User: How does this nanobody sit on its target, a DUF4242 domain-containing protein from Arenimonas sp. SCN 70-307?

Target: MPQYLIEREIPGAGSMSGEQLRDASRHSNDVLAQLGPEIQWVHSYVAGDKIYCVYNAPSEDLIRSHAEKSGFPANRITPVSAVINPATAK

Starting nanobody: QVQLQESGGGSVQAGGSLTLSCAASGYTKSIVAMGWFRQAPGKENEGVAAIHTYINLTTYADSVKGRFTISRDNAKDTVYLRMNSLKPEDTAIYYCASLRIFTFDEAEVKYWGQGTQVTVSS

Co-folded model of the target and the binder:
Amino acid sequence: MPQYLIEREIPGAGSMSGEQLRDASRHSNDVLAQLGPEIQWVHSYVAGDKIYCVYNAPSEDLIRSHAEKSGFPANRITPVSAVINPATAK
Amino acid sequence: QVQLQESGGGSVQAGGSLTLSCAASGYTKSIVAMGWFRQAPGKENEGVAAIHTYINLTTYADSVKGRFTISRDNAKDTVYLRMNSLKPEDTAIYYCASLRIFTFDEAEVKYWGQGTQVTVSS
């Protein structure tokens, strides 16, 4: 299944409280439940004025549907070519 | 399918306060974010504040941070803009807007209110 990196411009994202992050996560999960099992949220990094999300999906269409239903921007959607880490050297 | 009605505009001296209200009616369940924009004489429309409908997330233009507060009434389809420490530079027509996403991008506005005048005198 293809993997995508989504950049979301959200001013003040890095200053969101734990309660705000929990609420945003719950809201995202509610939207994902409506869209079905073919779109999967892997994790996100919240830093500065952006949220960087990693999703598995068959196409960008489901990622854009999630963004529209959740009310969060999807400013840039980029297919992930590879994931590397220290173990990749082995 | 959504109508937005602003109220609370008027004239005030510099340093004063006003609170704007925006009541939404119609198919309001489709609203995911709301915001305030303003247009001063001879200037482009600019985003002032925005709020996400489903979570407690707000954003402000740098020029109004610390002075303006956007809020939403949990029991109503109403958004407020509390404006404190008003300056003559805040003089503008203020528009309520419903947004497709949480942003200051005018292209993402789905419905506009009619606008309300705020005038701040020295």

Reply: In CDR2, His52 hydrogen-bonds to the backbone of target Ser70 and lies against Gly71 and Phe72, while Ile55 meets target Asp23, Ala24 and Phe72. Tyr54 touches target His27, Asn56 makes a backbone hydrogen bond to target Gln20, Leu57 covers target Ile10 and Met16, and Thr59 reaches target Pro11.

Val32 of CDR1 rests on target Gly71. In CDR3, Ile101 lies along the target's Gly71 to Pro73 loop, and Phe102 pairs backbones with that glycine.

All structures and effects here are computed, and none has been confirmed by experiment. Numbering is sequential along each chain, without an antibody scheme. Each mutant is built on and compared with the reference, the best design so far.

User: What does isoleucine 55 to lysine do?

Reply: Predicted affinity falls. The mutant has no reliable placement, so any reason is an inference: a charged side chain probably suits target Ala24 and Phe72 poorly, even with acidic Asp23 nearby.

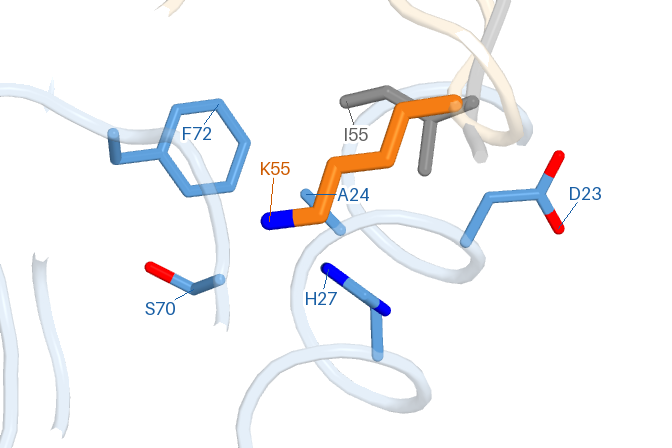
Isoleucine 55 to lysine, overlaid on the reference pose near target Asp23, Ala24 and Phe72, with the old side chain gray, the new one orange and target residues blue. The close-ups each come from a single predicted structure, whose polar contacts are dashed; the text follows the consensus of the predictions, so the two can differ.

User: And isoleucine 55 to valine?

Reply: This is predicted to improve binding, and it becomes the reference. Valine, one carbon smaller, still touches target Asp23, Ala24 and Phe72. Binder Val32 gains target Ser70, while binder Thr59 leaves target Pro11. The shorter side chain may let the nanobody settle a little differently.

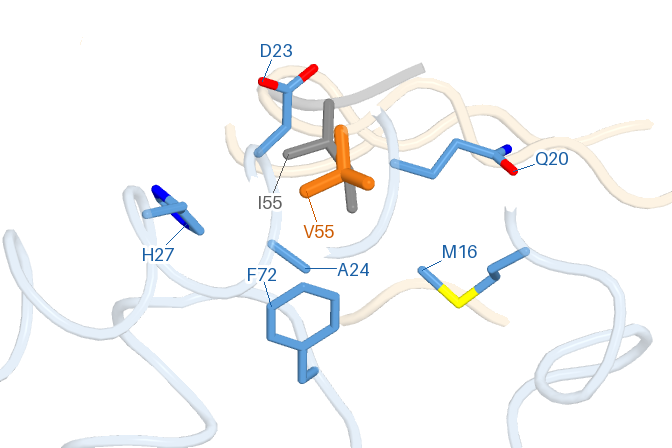
Isoleucine 55 to valine, beside target Asp23, Ala24 and Phe72.

User: What about arginine 100 to serine, isoleucine 101 to arginine and phenylalanine 102 to tryptophan?

Reply: Predicted affinity falls sharply, and no dependable pose emerges. Arg100 only grazes target Glu68 and Gly71 in the reference, but its two neighbors hold the target loop. Added charge or bulk could disturb that hold, though the substitutions cannot be judged separately.

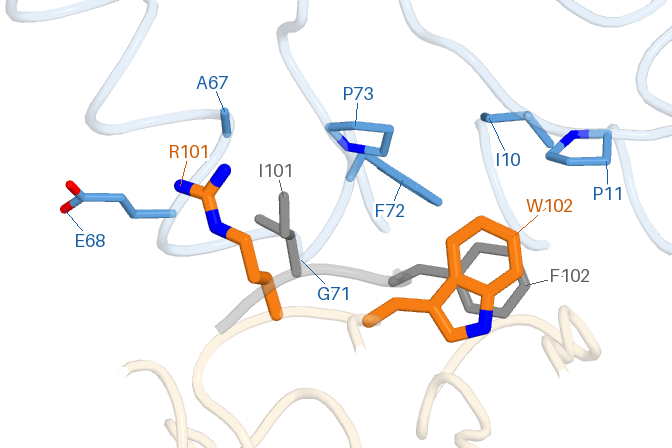
Phenylalanine 102 to tryptophan and isoleucine 101 to arginine, with target Ile10, Gly71 and Pro73.

User: Suppose valine 32 goes to alanine, isoleucine 101 to alanine and phenylalanine 102 to glycine?

Reply: That mutant is expected to be a much weaker binder. Its position on the target is uncertain. All three original residues meet target Gly71, so trimming them together plausibly removes packing there, and glycine may also loosen CDR3.

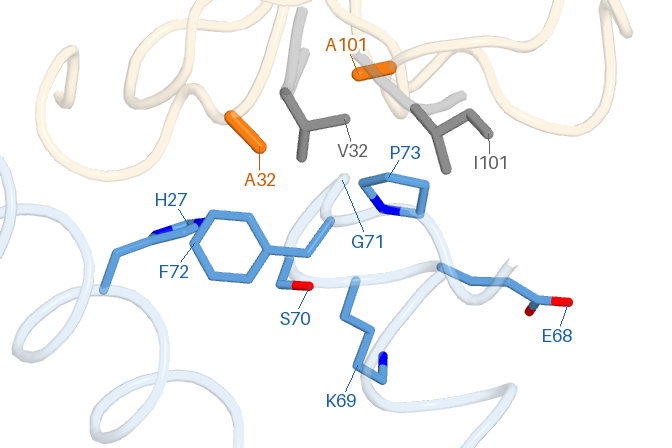
Valine 32 to alanine and isoleucine 101 to alanine, around target Ser70, Gly71 and Pro73.

User: How about valine 32 to tyrosine, tyrosine 54 to lysine and isoleucine 101 to aspartate?

Reply: Together they are predicted to diminish binding. Tyr32 touches target His27 in place of Ser70 and Gly71, and Lys54 stays against that histidine. Asp101 keeps target Gly71 but loses Pro73. Reduced coverage of the loop may outweigh new contacts from binder Val55 to target Gln20 and binder Thr59 to target Pro11.

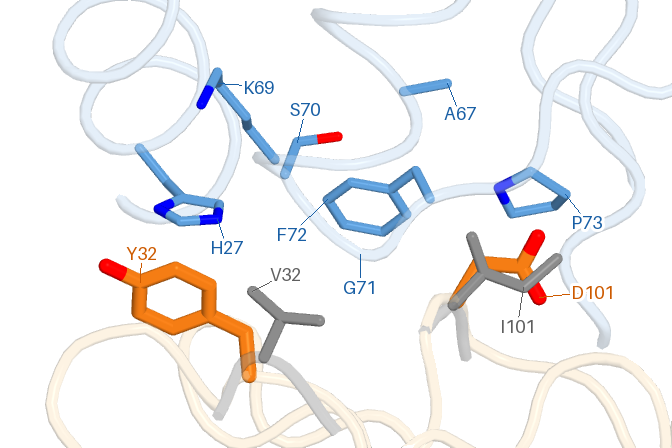
Valine 32 to tyrosine and isoleucine 101 to aspartate, with target His27, Gly71 and Pro73.

User: What happens with isoleucine 101 to tyrosine?

Reply: Predicted affinity rises greatly, and this mutant is the new reference. Where isoleucine touches target Gly71 and Pro73, tyrosine also reaches Ala67, Glu68 and Phe72. Glycine has no side chain, so a flat ring can probably lie close over it, bridging the target's helix and loop. Nearby, binder Leu57 trades target Ile10 for Phe72, and binder Phe102 picks up that isoleucine.

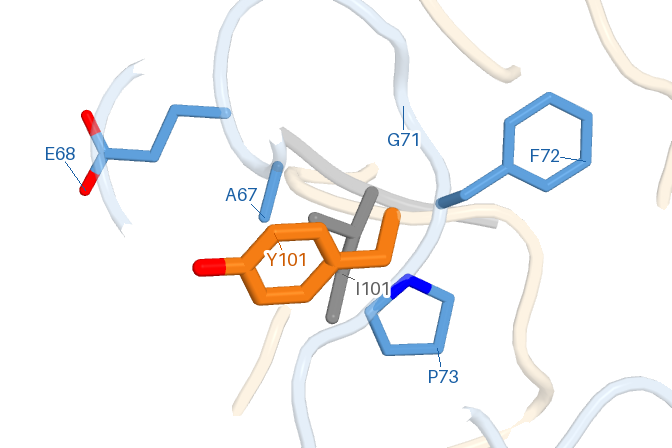
Isoleucine 101 to tyrosine, with target Ala67, Glu68, Gly71, Phe72 and Pro73.

User: And threonine 53 to serine, leucine 57 to isoleucine and phenylalanine 102 to tyrosine?

Reply: The set is predicted to boost binding, so all three enter the reference. Ile57 keeps target Met16 and Phe72 and adds Gln20. Tyr102 preserves phenylalanine's contacts, and position 53 has no consistent partner before or after. Binder Arg100 now forms a salt bridge with target Glu68, and binder His52 gains packing against target Gly71. No single substitution can take the credit.

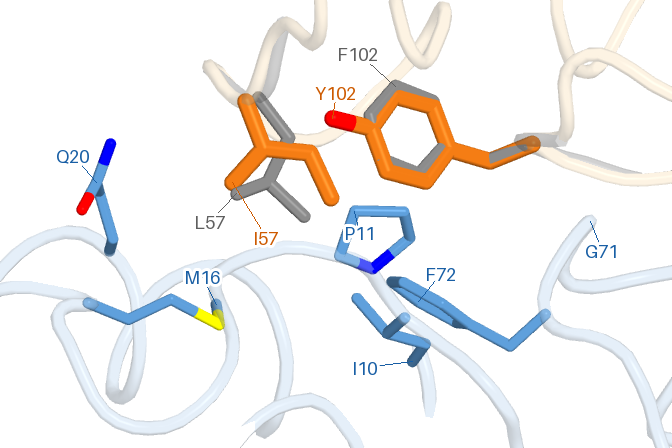
Phenylalanine 102 to tyrosine and leucine 57 to isoleucine, among target Ile10, Met16, Gln20 and Phe72.

User: What of valine 32 to threonine, valine 55 to isoleucine and tyrosine 101 to lysine?

Reply: They are predicted to impair binding severely. Lys101 forms a salt bridge with target Glu68, but binder Arg100 loses its own. The lysine also misses target Gly71, which binder Thr32 only brushes. Ile55 adds target His27, apparently too little to offset a looser hold on the loop.

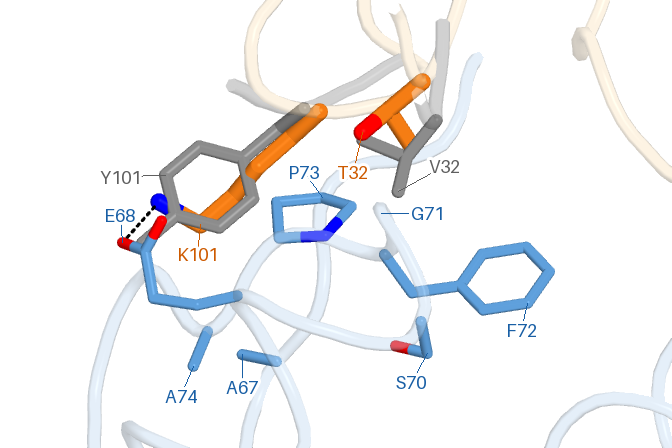
Tyrosine 101 to lysine and valine 32 to threonine, near target Glu68, Ser70 and Gly71.

User: How do histidine 52 to tyrosine, tyrosine 54 to histidine and valine 55 to asparagine fare?

Reply: A far weaker binder is expected, with no trustworthy pose. Tyrosine may be too large to reproduce histidine's hydrogen bond to target Ser70, and asparagine would bring a polar amide to target Ala24 and Phe72. Neither explanation is isolated here.

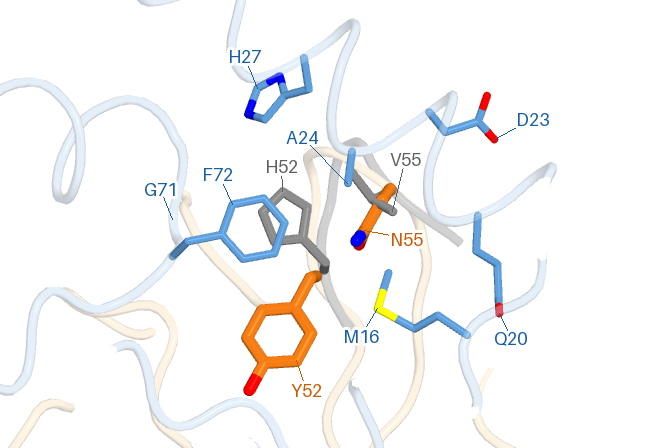
Valine 55 to asparagine and histidine 52 to tyrosine, overlaid on the reference pose by target Ala24, Gly71 and Phe72.

User: What does tyrosine 101 to valine do?

Reply: Predicted affinity falls steeply. Valine gives up the ring's whole footprint and merely skims target Lys69. The nanobody shifts, with its Tyr54 taking over target Asp23 and Ala24 from its Val55. This suggests that the ring helps set the orientation of the whole binder.

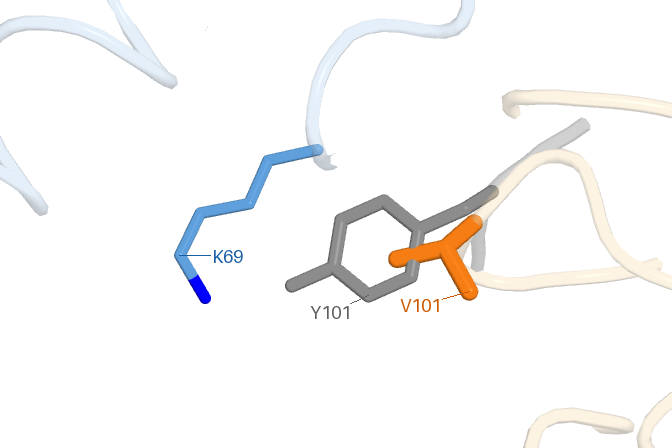
Tyrosine 101 to valine near target Lys69, with the reference binder overlaid on the new pose.

User: And isoleucine 57 to aspartate?

Reply: It is predicted to diminish binding greatly. The mutant cannot be placed with confidence. Isoleucine sits against target Met16, Gln20 and Phe72, a largely nonpolar patch where a carboxylate would probably shed water without finding a compensating charge.

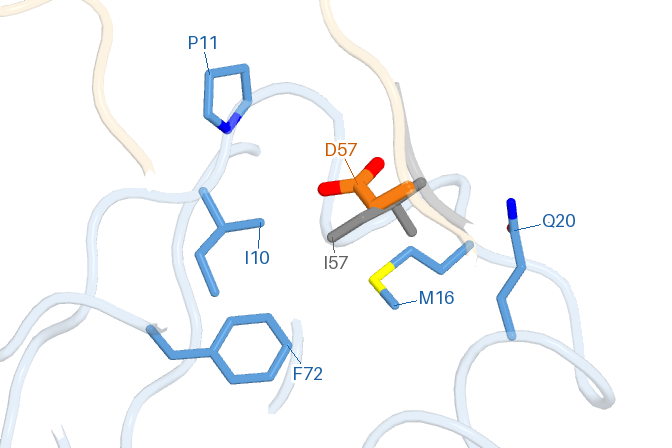
Isoleucine 57 to aspartate, overlaid on the reference pose beside target Met16, Gln20 and Phe72.

User: What about valine 55 to alanine, arginine 100 to isoleucine and tyrosine 101 to phenylalanine?

Reply: This mutant is expected to be a much weaker binder, and its pose is unresolved. Isoleucine cannot form the salt bridge to target Glu68, alanine offers less surface to target Ala24 and Phe72, and phenylalanine lacks the hydroxyl. This mutant alone cannot show which loss matters.

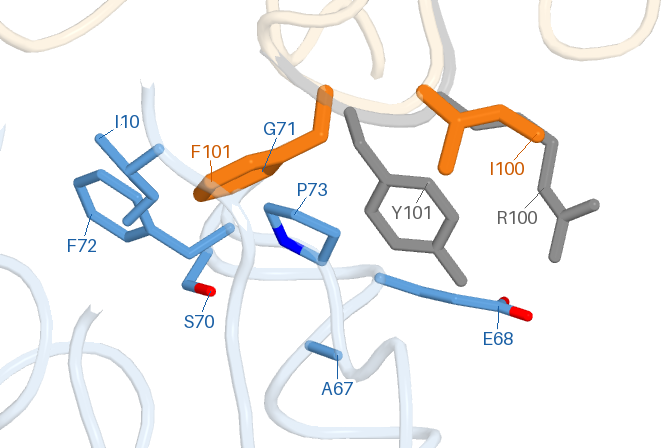
Tyrosine 101 to phenylalanine and arginine 100 to isoleucine, overlaid on the reference pose near target Glu68, Gly71 and Pro73.

User: Suppose valine 32 goes to threonine, tyrosine 54 to glutamine and isoleucine 57 to lysine?

Reply: Predicted affinity falls a long way. Lys57 keeps target Met16 and hydrogen-bonds to the backbone of Pro11, but leaves Gln20 and Phe72. Thr32 loses target Ser70, while Gln54 still meets target His27. The new hydrogen bond seems a poor exchange for the lost packing.

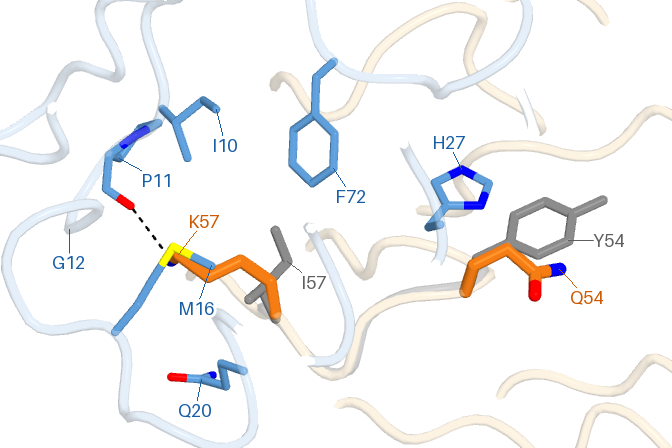
Isoleucine 57 to lysine and tyrosine 54 to glutamine, with target Pro11, Met16, His27 and Phe72.

User: How about valine 55 to isoleucine, tyrosine 101 to serine and tyrosine 102 to phenylalanine?

Reply: The combination is predicted to impair binding heavily. Ser101 finds no lasting contact, Phe102 scarcely reaches target Gly71, and the nanobody moves, leaving Ile55 against target Ile10 and Phe72. Binder Asn56 also loses its hydrogen bond to target Gln20. The shift resembles that with valine at 101, so the missing ring is a likely contributor.

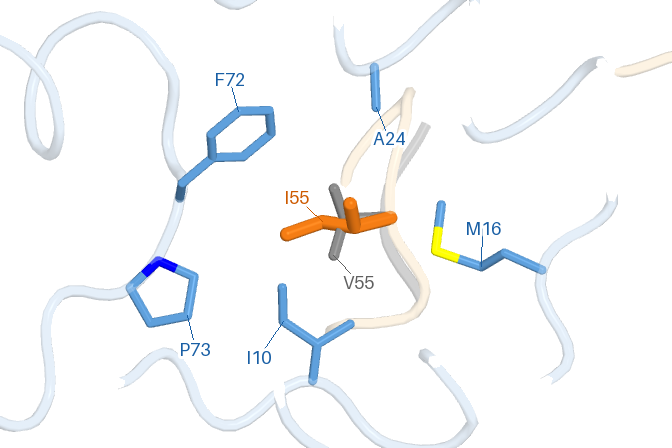
Valine 55 to isoleucine near target Ile10 and Phe72, with the reference binder overlaid on the new pose.

User: What does tyrosine 54 to lysine do by itself?

Reply: Predicted affinity is essentially unchanged, and the reference keeps tyrosine. Lysine lies against target His27 too, so a ring seems unnecessary here. Binder His52 loses its packing with target Gly71, and binder Ile57 with target Met16, at no evident cost.

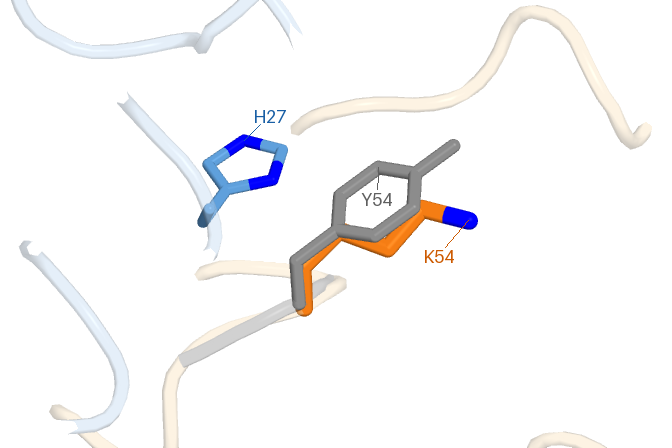
Tyrosine 54 to lysine, beside target His27.

User: And tyrosine 101 to phenylalanine by itself?

Reply: Predicted binding holds about level, and the reference stays. Phenylalanine covers the same target residues, although binder His52 slips off target Gly71. The hydroxyl therefore looks dispensable, which points to the substitutions at 55 or 100 in the earlier triple mutant containing Phe101.

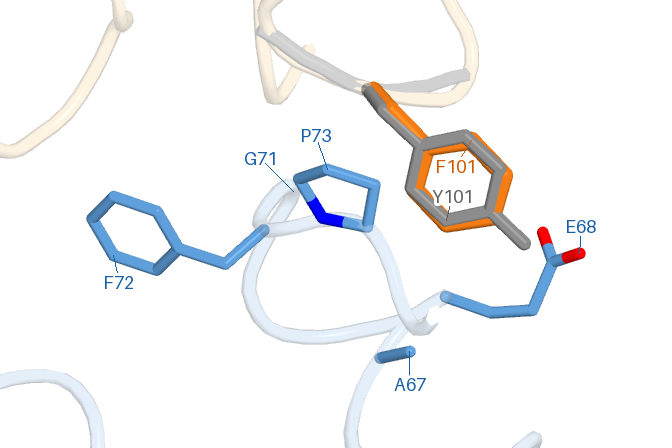
Tyrosine 101 to phenylalanine, with target Ala67, Glu68, Gly71, Phe72 and Pro73.

User: What happens with histidine 52 to asparagine?

Reply: A much weaker binder is expected. Asparagine hydrogen-bonds to the backbones of target Ser70 and Gly71, but loses histidine's packing against Gly71 and Phe72. Binder Ile57 also parts from target Gln20. Hydrogen bonding alone apparently cannot replace the fit of the histidine ring.

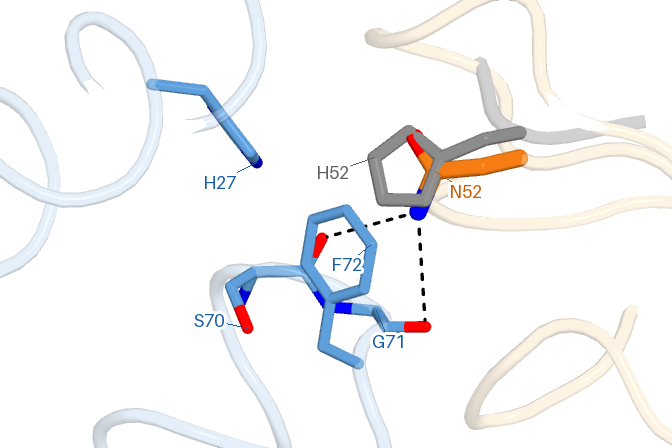
Histidine 52 to asparagine, near target Ser70, Gly71 and Phe72.

User: Which design comes out best, and what does this target want?

Reply: The best combines threonine 53 to serine, isoleucine 55 to valine, leucine 57 to isoleucine, isoleucine 101 to tyrosine and phenylalanine 102 to tyrosine. It is expected to be a far stronger binder than the starting nanobody, and its interface is confidently predicted.

Final nanobody: QVQLQESGGGSVQAGGSLTLSCAASGYTKSIVAMGWFRQAPGKENEGVAAIHSYVNITTYADSVKGRFTISRDNAKDTVYLRMNSLKPEDTAIYYCASLRYYTFDEAEVKYWGQGTQVTVSS

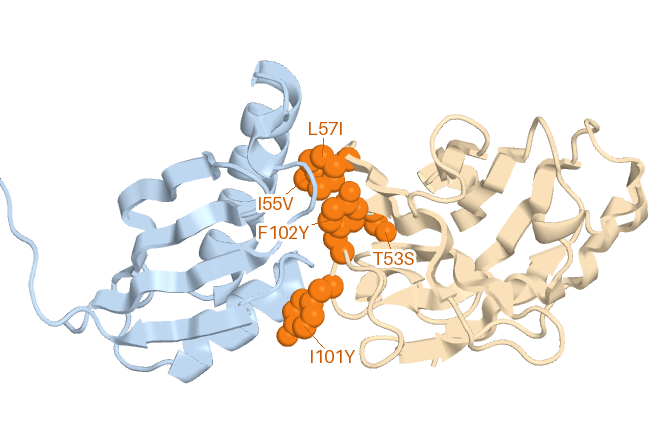
The whole final complex, with the target pale blue, the binder pale orange and side chains that differ from the start as orange spheres.

The predictions favor close packing around target Gly71 and Phe72. On the binder, that means an aromatic ring at 101, either tyrosine or phenylalanine, and histidine at 52 for both packing and hydrogen bonding. Position 55 does best with compact, nonpolar valine, and 57 with an aliphatic side chain such as isoleucine.

Val32, the Arg100 salt bridge to target Glu68, and the backbone hydrogen bonds from Asn56 and an aromatic residue at 102 accompany the best design, though none is tested alone. Position 54 tolerates lysine as well as tyrosine. The predictions discourage lysine at 55, charge at 57, asparagine at 52, and trading the ring at 101 for a small or charged side chain.